Side-chain changes in a nanobody directed at the RNA polymerase omega subunit

The target was the DNA-directed RNA polymerase subunit omega from Bacillota.

Target sequence: MMIYPPIDKLVDKTGCKYALVIATAKRAKYLAEKKADMLEELNDTPISYAAKEIYDGKVEIKYGD

Starting nanobody, numbered sequentially along the chain: QVQLVESGGGLVQAGGSLRLSCAASGASSYIDMWTWFRQAPGKEREFVAAVLSDYDETTYLPSVKGRFTISRDNAKNTVYLQMSSLKPEDTAVYYCGGLSSLDDSGTHFRFYWGQGTQVTVSS

Modelled complex:
Amino acid sequence: MMIYPPIDKLVDKTGCKYALVIATAKRAKYLAEKKADMLEELNDTPISYAAKEIYDGKVEIKYGD
Amino acid sequence: QVQLVESGGGLVQAGGSLRLSCAASGASSYIDMWTWFRQAPGKEREFVAAVLSDYDETTYLPSVKGRFTISRDNAKNTVYLQMSSLKPEDTAVYYCGGLSSLDDSGTHFRFYWGQGTQVTVSS
């Protein structure tokens, strides 16, 4: 669940939650399409694996200004 | 880099309608998820609505559900917020936001927001 900290108070926590959901979905789609063999060997799902990557900080969301 | 520019704000009577627009420009400016936030004087910024570019999935702040509609036009790289049945409590600066993938593997993203547009609803 680690995300890049909000740049300032103008970044709503609700926006950060939705950004995480979308990032997880996009990463999971990539894993399902390009890494299916790896997931089968690990007996894991694209969504579950992507969520772990988000939690481990392997997916980065930068907040722009 | 992506720039988001809001327009369409203004003064409107209670019960009226207003349509906000927000266009994204810049190289590689595909937006995966569009959002609207608002900030009233003396209050914290709050989420208003979101829509995905690839699906007709939308989410709304409960107090605006049924009155506001978020939509997007992928060809114009633009998001809209149609506001109806406006109330004085809707008075705020409205900000457009957008999440963009920076790579094909889904490991780098950037969230952008615009400068805001004022909406004032008089009683």
């Amino acid at each position: 669940m680690m995300i890049y900290p909000p740049i300032d108070k103008l970044v709503d926590k609700t926006g950060c939650k939705y950004a995480l959901v979308i990032a997880t979905a996009k990463r999971a789609k990539y894993l399902a399409e390009k890494k299916a063999d790896m997931l089968e060997e690990l007996n894991d799902t694209p969504i579950s694996y992507a969520a772990k990557e988000i939690y481990d900080g392997k997916v980065e969301i930068k907040y722009g200004d | 880099q992506v720039q988001l520019v809001e327009s369409g704000g203004g003064l409107v009577q209670a019960g009226g309608s207003l349509r906000l627009s927000c266009a994204a420009s810049g190289a590689s400016s595909y937006i995966d998820m569009w959002t609207w936030f608002r900030q009233a004087p003396g209050k914290e910024r709050e989420f208003v609505a979101a829509v995905l570019s690839d699906y007709d999935e939308t989410t709304y702040l409960p107090s605006v559900k049924g009155r506001f509609t978020i939509s997007r036009d992928n060809a114009k790289n633009t998001v809209y917020l149609q506001m109806s049945s406006l109330k004085p409590e809707d008075t705020a600066v409205y900000y457009c936001g957008g999440l963009s993938s920076l790579d094909d593997s889904g490991t780098h993203f950037r969230f952008y927001w615009g400068q805001g547009t004022q909406v004032t609803v008089s009683s």

All structures were computed rather than measured, and every change in binding reflects a model's assessment of the variant's interface.

The first candidate changed three CDR3 residues: L to Y at position 99, F to L at 109 and F to M at 111. L99 had rested against the target's helical A19 and I22, and F109 against A23, K26, V59 and I61. F111 had touched target Y63, and both phenylalanines had made backbone hydrogen bonds with the target's E60–G64 stretch. Per the model, these changes probably impaired recognition severely. No reliable binding arrangement emerged, and no single change could be blamed.

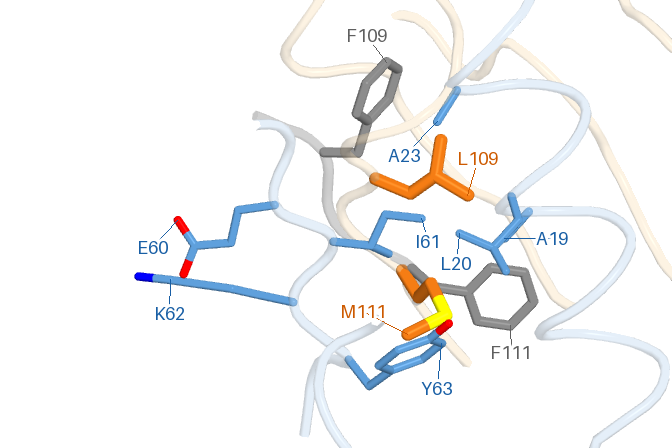
F109L and F111M overlaid on the earlier pose near target A19, A23, I61 and Y63, with old side chains gray, new ones orange and target residues blue. Here and below, any dashes link polar atoms that lie close in one sampled model; only those that persist from model to model count as bonds in the text.

The second candidate changed S to Y at position 101, a CDR3 residue that had only grazed target K26. Taken alone, this variant was predicted to bind far less tightly than the current lead, still the starting design. The model could not place it with confidence, perhaps because a large ring did not fit there.

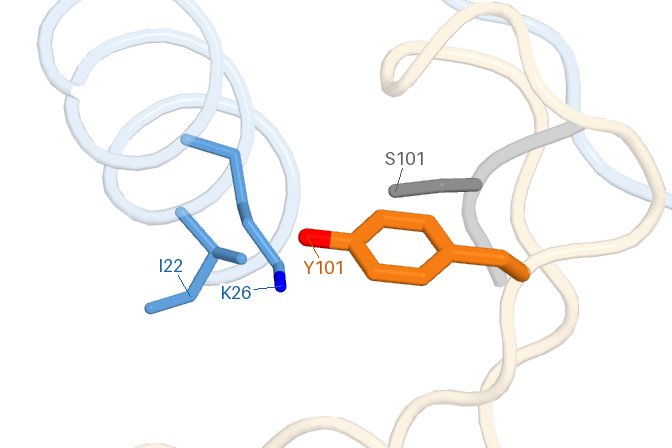
S101Y beside target I22 and K26.

The third candidate combined S to L at position 101, G to F at 106 and F to L at 109. S101 had brushed target K26 and G106 had brushed R27 and V59, while F109 had lain between the target's helix and strand. The predicted binding was much worse. No dependable complex was obtained, leaving the cause unresolved.

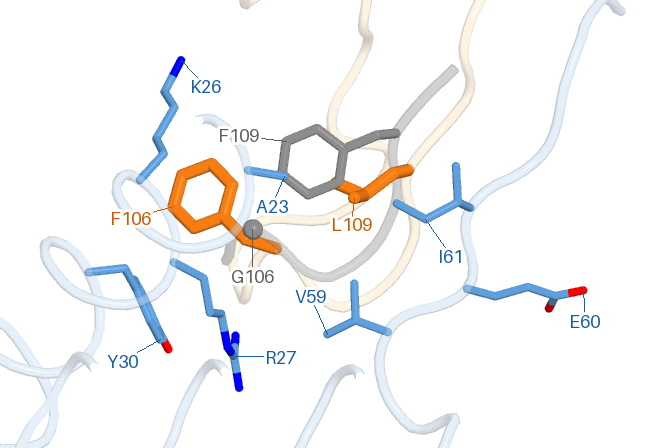
F109L and G106F near target A23, K26, R27, Y30 and I61.

The fourth candidate changed G to K at position 106, R to I at 110 and F to D at 111. G106 had lain near target R27, R110 against G64 and the like-charged K62, and F111 against Y63. According to the prediction, it bound far worse than the current lead. Its position on the target was uncertain. A lysine near basic residues and an aspartate replacing an aromatic ring were both plausible liabilities.

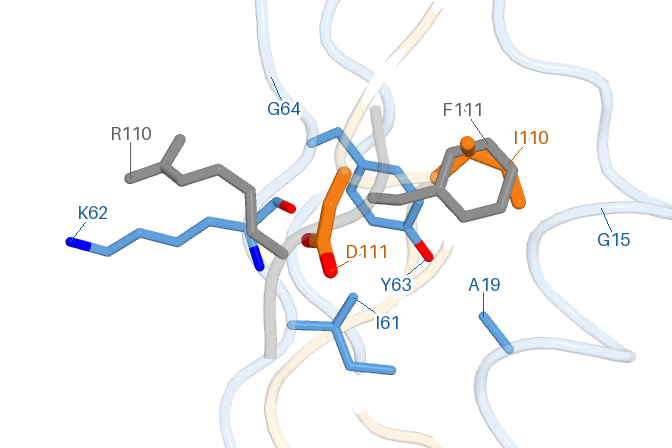
R110I and F111D overlaid on the earlier pose near target K62, Y63 and G64.

The fifth candidate changed only G to E at position 106, where glycine had scarcely reached target R27 and V59. Set against the current lead, it was a stronger predicted binder and was carried forward. E106 lay against target K26, R27 and Y30 and formed a salt bridge with K26. Binder T107 also gained contact with V59, and F111 with A19. The new side chain probably helped by covering an unused patch of helix, with a charge that suited its basic neighbours.

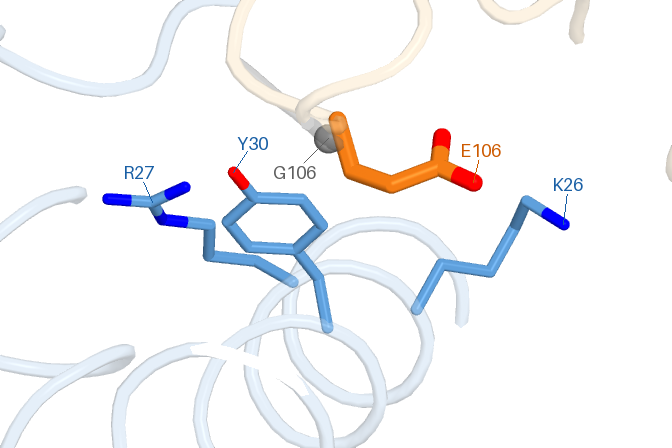
G106E beside target K26, R27 and Y30.

The sixth candidate changed L to Y at position 52 in CDR2, where leucine had touched target I22. Per the model, recognition probably remained intact, and the current lead was kept. Y52 reached target Y18 as well as I22, so the site appeared to have room for a ring without rewarding it.

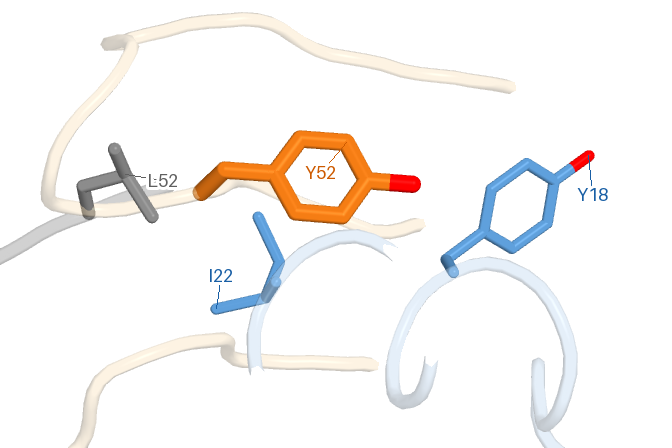
L52Y beside target Y18 and I22.

The seventh candidate changed F to V at position 109, whose ring had contacted target A23, K26, V59 and I61. Taken alone, this variant was expected to bind far less tightly than the current lead. No trustworthy pose was found. Valine was probably too short to span the space between helix and strand.

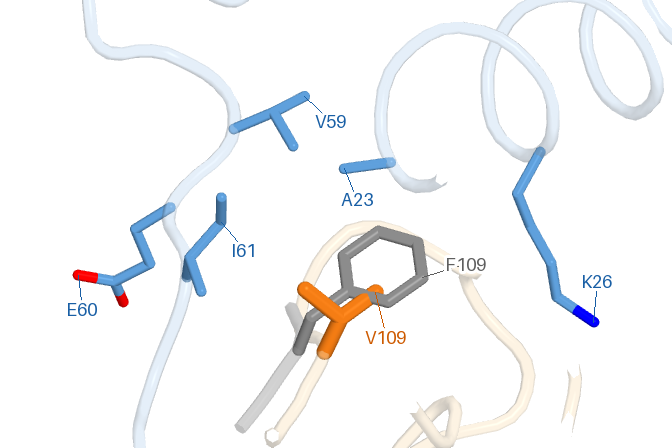
F109V among target A23, K26, V59 and I61.

The eighth candidate changed D to N at position 32 and M to Y at 33, both in CDR1, and H to T at 108 in CDR3. D32 had formed a salt bridge with target K26, M33 had touched Y18, A19 and I22, and H108 had touched E60. It bound about equally in the prediction and was not adopted. N32 still touched K26, Y33 kept Y18 and I22, and T108 met K62. Both D32's and E106's salt bridges to K26 were gone, suggesting that neither was essential.

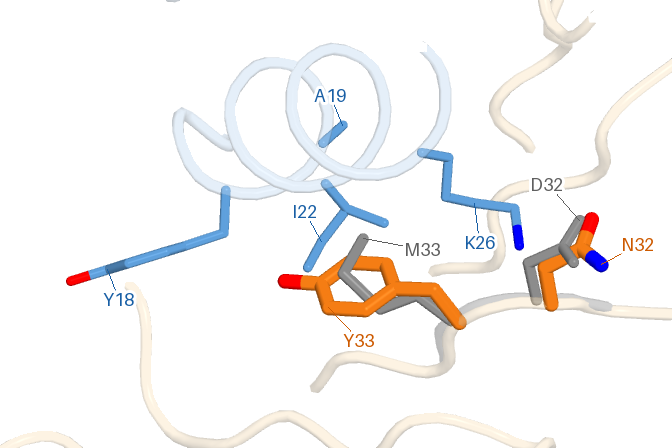
M33Y and D32N near target Y18, A19, I22 and K26.

The ninth candidate changed only L to Y at position 99, which had sat against target A19 and I22. According to the prediction, it bound far worse than the current lead. The complex could not be modelled reliably. A bulky, hydroxyl-bearing ring probably fitted poorly against this nonpolar helix face.

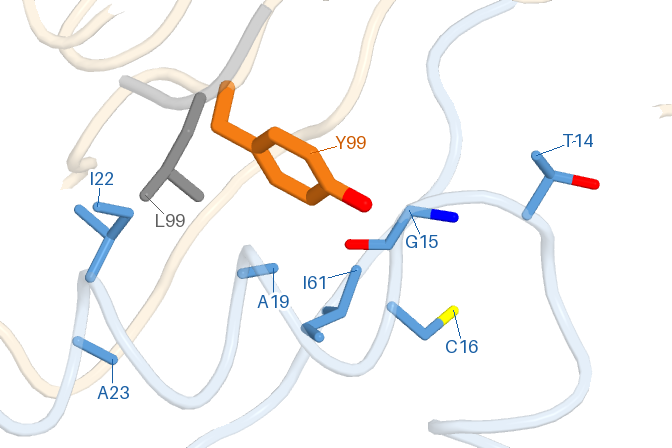
L99Y near target A19, I22, A23 and I61.

The tenth candidate changed L to F at position 99, S to K at 101 and D to T at 104, all in CDR3. L99 had contacted target A19 and I22, while S101 and D104 had only skimmed K26 and Y30, respectively. Set against the current lead, it was a much weaker predicted binder. F99 added contacts with A23 and I61, K101 made no lasting contact, T104 stayed marginal, and E106 lost its salt bridge. Crowding at 99 or a positive charge near target K26 could have been responsible.

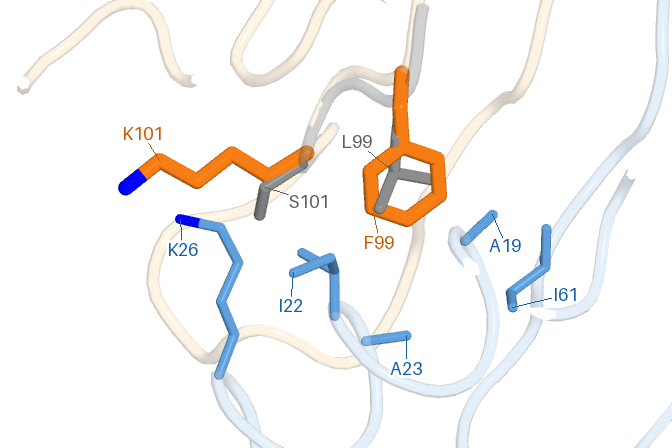
L99F and S101K near target A19, I22, A23, K26 and I61.

The eleventh candidate changed M to W at position 33, E to I at 106 and F to E at 111. M33 had touched target Y18, A19 and I22; E106 had met K26, R27 and Y30; and F111 had rested on A19 and Y63. Per the model, recognition probably suffered greatly. No credible pose remained. Placing a charge on F111's largely nonpolar site was one possible cause.

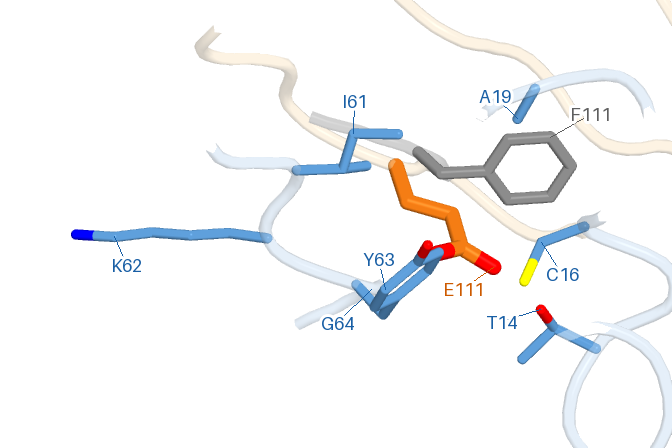
F111E overlaid on the earlier pose near target A19, I61 and Y63.

The twelfth candidate changed M to N at position 33, L to D at 52 and S to K at 105 in CDR3. M33 had lain on target Y18, A19 and I22, and L52 on I22. S105 had touched Y30 and made a backbone hydrogen bond to R27. By the model's estimate, this variant may well have bound more tightly, and it became the current lead. N33 hydrogen-bonded to Y18 and still touched I22, while K105 kept the serine's contacts. D52 formed a salt bridge with K26 as D32 and E106 lost theirs, and binder D54 gained one with K29. An acidic CDR2 plausibly complemented these target lysines, although no change was tested alone.

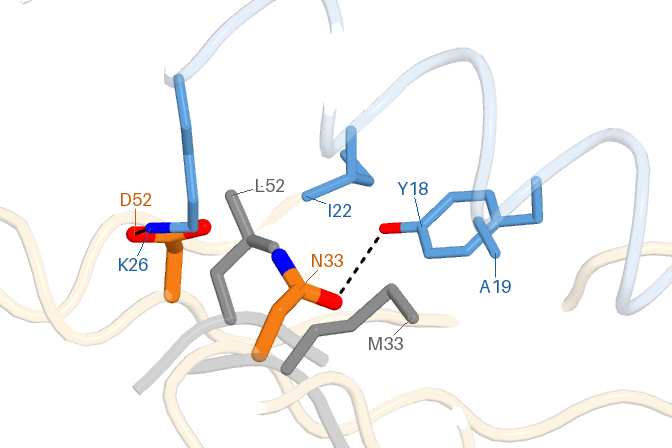
M33N and L52D near target Y18, A19, I22 and K26.

The thirteenth candidate changed S to R at position 53 and Y to F at 55, both in CDR2, and F to Y at 109. S53 and Y55 had lightly touched target K26 and K29, respectively, and F109 had filled its site between helix and strand. The predicted binding was far worse. R53 found no stable partner, F55 remained peripheral, and D54 lost its salt bridge. Y109 gained R27 but lost I61. Either the extra hydroxyl or an arginine near the target's lysines might have been unfavourable.

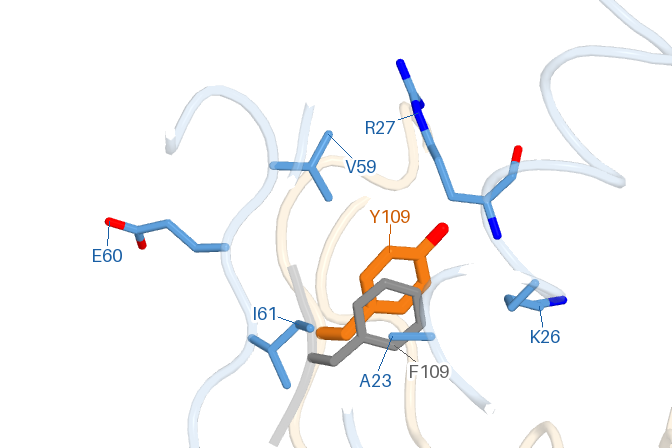
F109Y among target A23, K26, R27, V59 and I61.

The fourteenth candidate changed only F to L at position 109, where the ring had touched target A23, K26, V59 and I61. According to the prediction, it bound far worse than the current lead. L109 retained A23, K26 and the backbone hydrogen bonds but no longer reached V59 or I61. The salt bridging to K26 shifted from D52 back to D32 and E106. Contact with the helix evidently did not suffice, and this side chain probably had to reach the strand too.

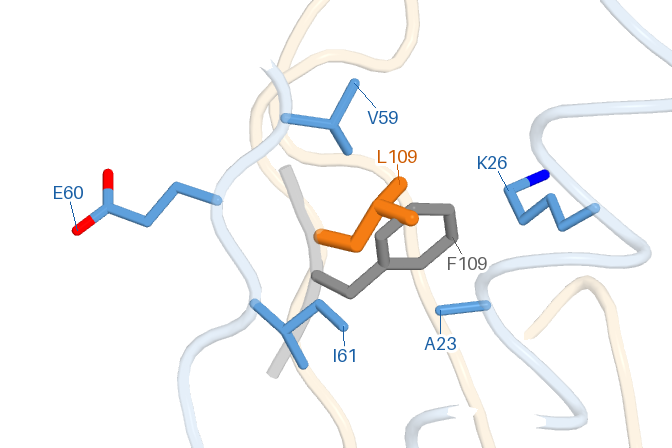
F109L among target A23, K26, V59 and I61.

The fifteenth candidate changed T to I at position 35 in CDR1, F to M at 109 and F to E at 111. T35 had touched target Y18, F109 had bridged helix and strand, and F111 had covered G15, A19 and Y63. Set against the current lead, it was a much weaker binder in the model. I35 added I22, and E111 exchanged G15 for I61, placing a carboxylate among nonpolar groups. M109, like leucine, missed V59 and I61. The backbone hydrogen bonds at 109 and 111 survived, which suggested that the side chains were at fault.

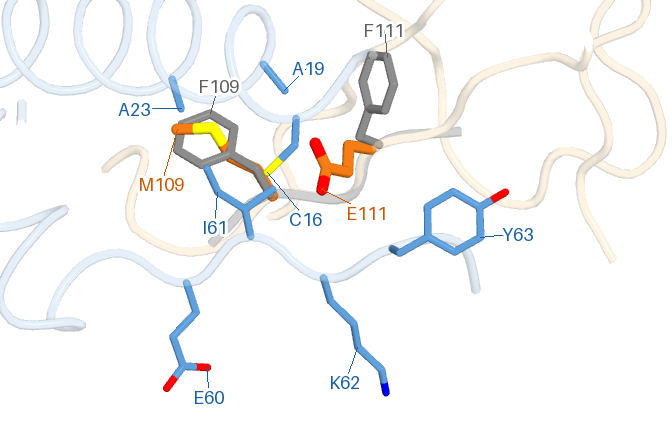
F109M and F111E near target A19, A23, I61 and Y63.

The sixteenth candidate changed K to S at position 105, F to L at 111 and Y to R at 112 in CDR3. K105 had contacted target R27 and Y30; F111 had met G15, A19 and Y63; and Y112 had touched G64. Per the model, recognition was probably unaltered, and the current lead stood. S105 kept the lysine's contacts, L111 retained A19 and Y63, and R112 formed a salt bridge with D65. Position 111 thus seemed to accept a smaller hydrophobic residue, unless the new bridge masked a loss.

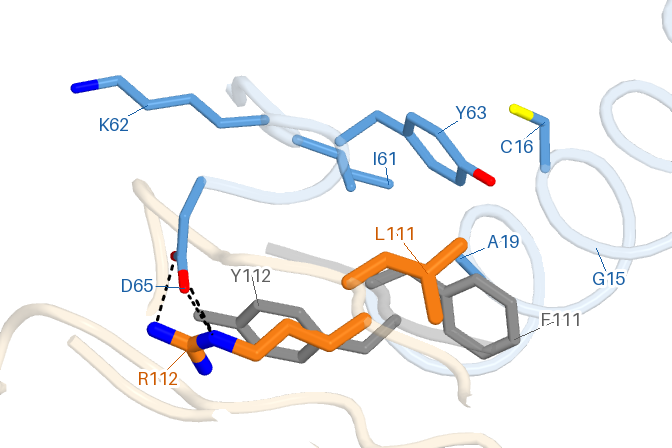
F111L and Y112R near target A19, Y63 and D65.

The seventeenth candidate changed D to Y at position 104, E to Y at 106 and Y to L at 112. D104 had grazed target Y30; E106 had lain against K26, R27 and Y30; and Y112 had touched G64. On the prediction, this variant may well have bound more tightly, and it replaced the current lead. Y104 remained marginal, Y106 lay against K26 and Y30, and L112 kept G64. Binder R110 lost contacts with K62, G64 and D65, while W113 gained G64. A ring at 106 could suit the lysine's aliphatic stem and the neighbouring tyrosine, but the contacts did not clearly explain the gain.

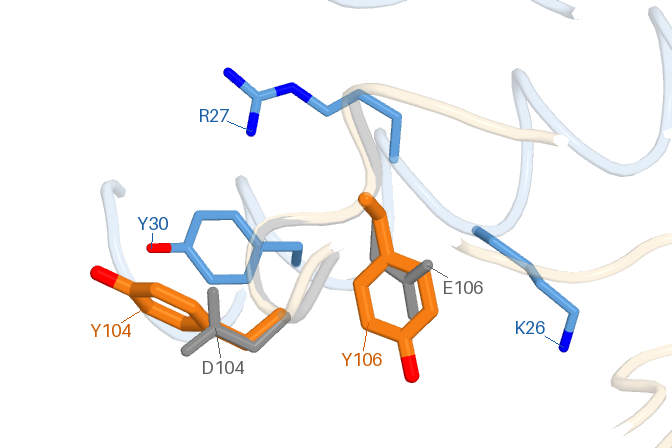
E106Y and D104Y near target K26, R27 and Y30.

The eighteenth candidate changed D to G at position 32, L to V at 99 and Y to F at 104. D32 had touched target K26, L99 had touched I22 and A23, and Y104 had skimmed Y30. Its predicted binding was about equal, and it was not adopted. G32 made no persistent contact, F104 stayed peripheral, and V99 met Y18, A19 and I22. The N33 hydrogen bond and the D54 salt bridge to K29 were lost. A smaller aliphatic residue therefore seemed tolerable at 99.

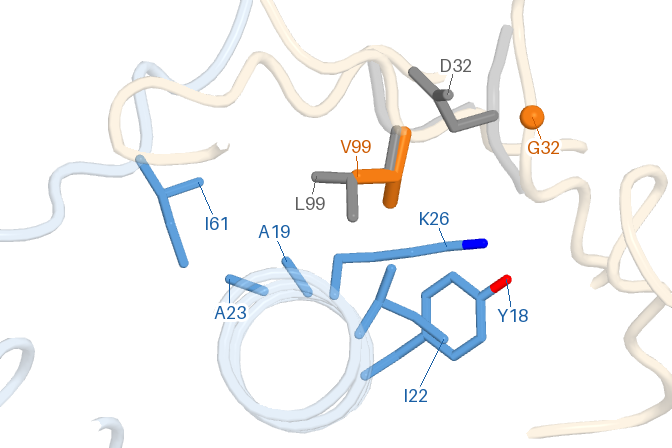
L99V and D32G near target Y18, A19, I22, A23 and K26.

The best design overall was the seventeenth candidate, predicted to bind far better than the start and with a confidently modelled interface. It carried N33, D52, Y104, K105, Y106 and L112.

Final sequence: QVQLVESGGGLVQAGGSLRLSCAASGASSYIDNWTWFRQAPGKEREFVAAVDSDYDETTYLPSVKGRFTISRDNAKNTVYLQMSSLKPEDTAVYYCGGLSSLDYKYTHFRFLWGQGTQVTVSS

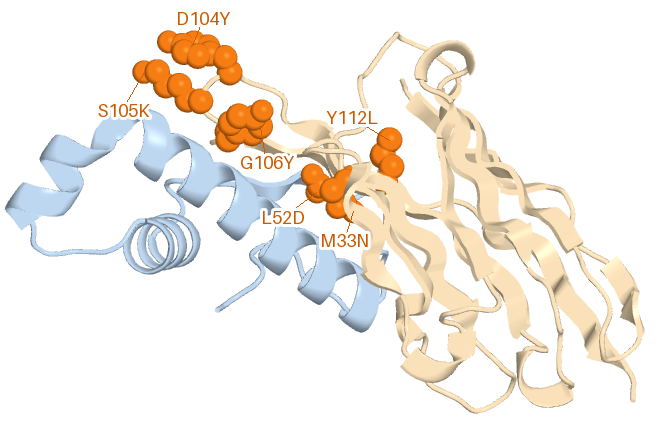
The final complex, with the target pale blue, the binder pale orange and side chains differing from the start as orange spheres.

Overall, the predictions favoured a CDR3 that paired with the target's E60–G64 backbone through binder positions 107, 109 and 111 while holding nonpolar side chains against the helix. Position 109 was the most demanding: phenylalanine reached both A23 on the helix and V59 and I61 opposite, and every candidate replacing it fared far worse. Position 99 suited leucine or valine against target I22, and 111 suited phenylalanine or leucine against A19 and Y63. At 106, glutamate outperformed glycine, and tyrosine served in the best design, both touching K26 and Y30.

Around this core, binder N33, T35 and the framework residues F37 and F47 met target Y18, while D52 and D54 complemented K26 and K29, although individual salt bridges appeared dispensable. The predictions argued against shrinking F109, placing rings at 99 or enlarging S101. Less certainly, because these changes never came alone, they also argued against acids at 111 and added positive charge facing target K26.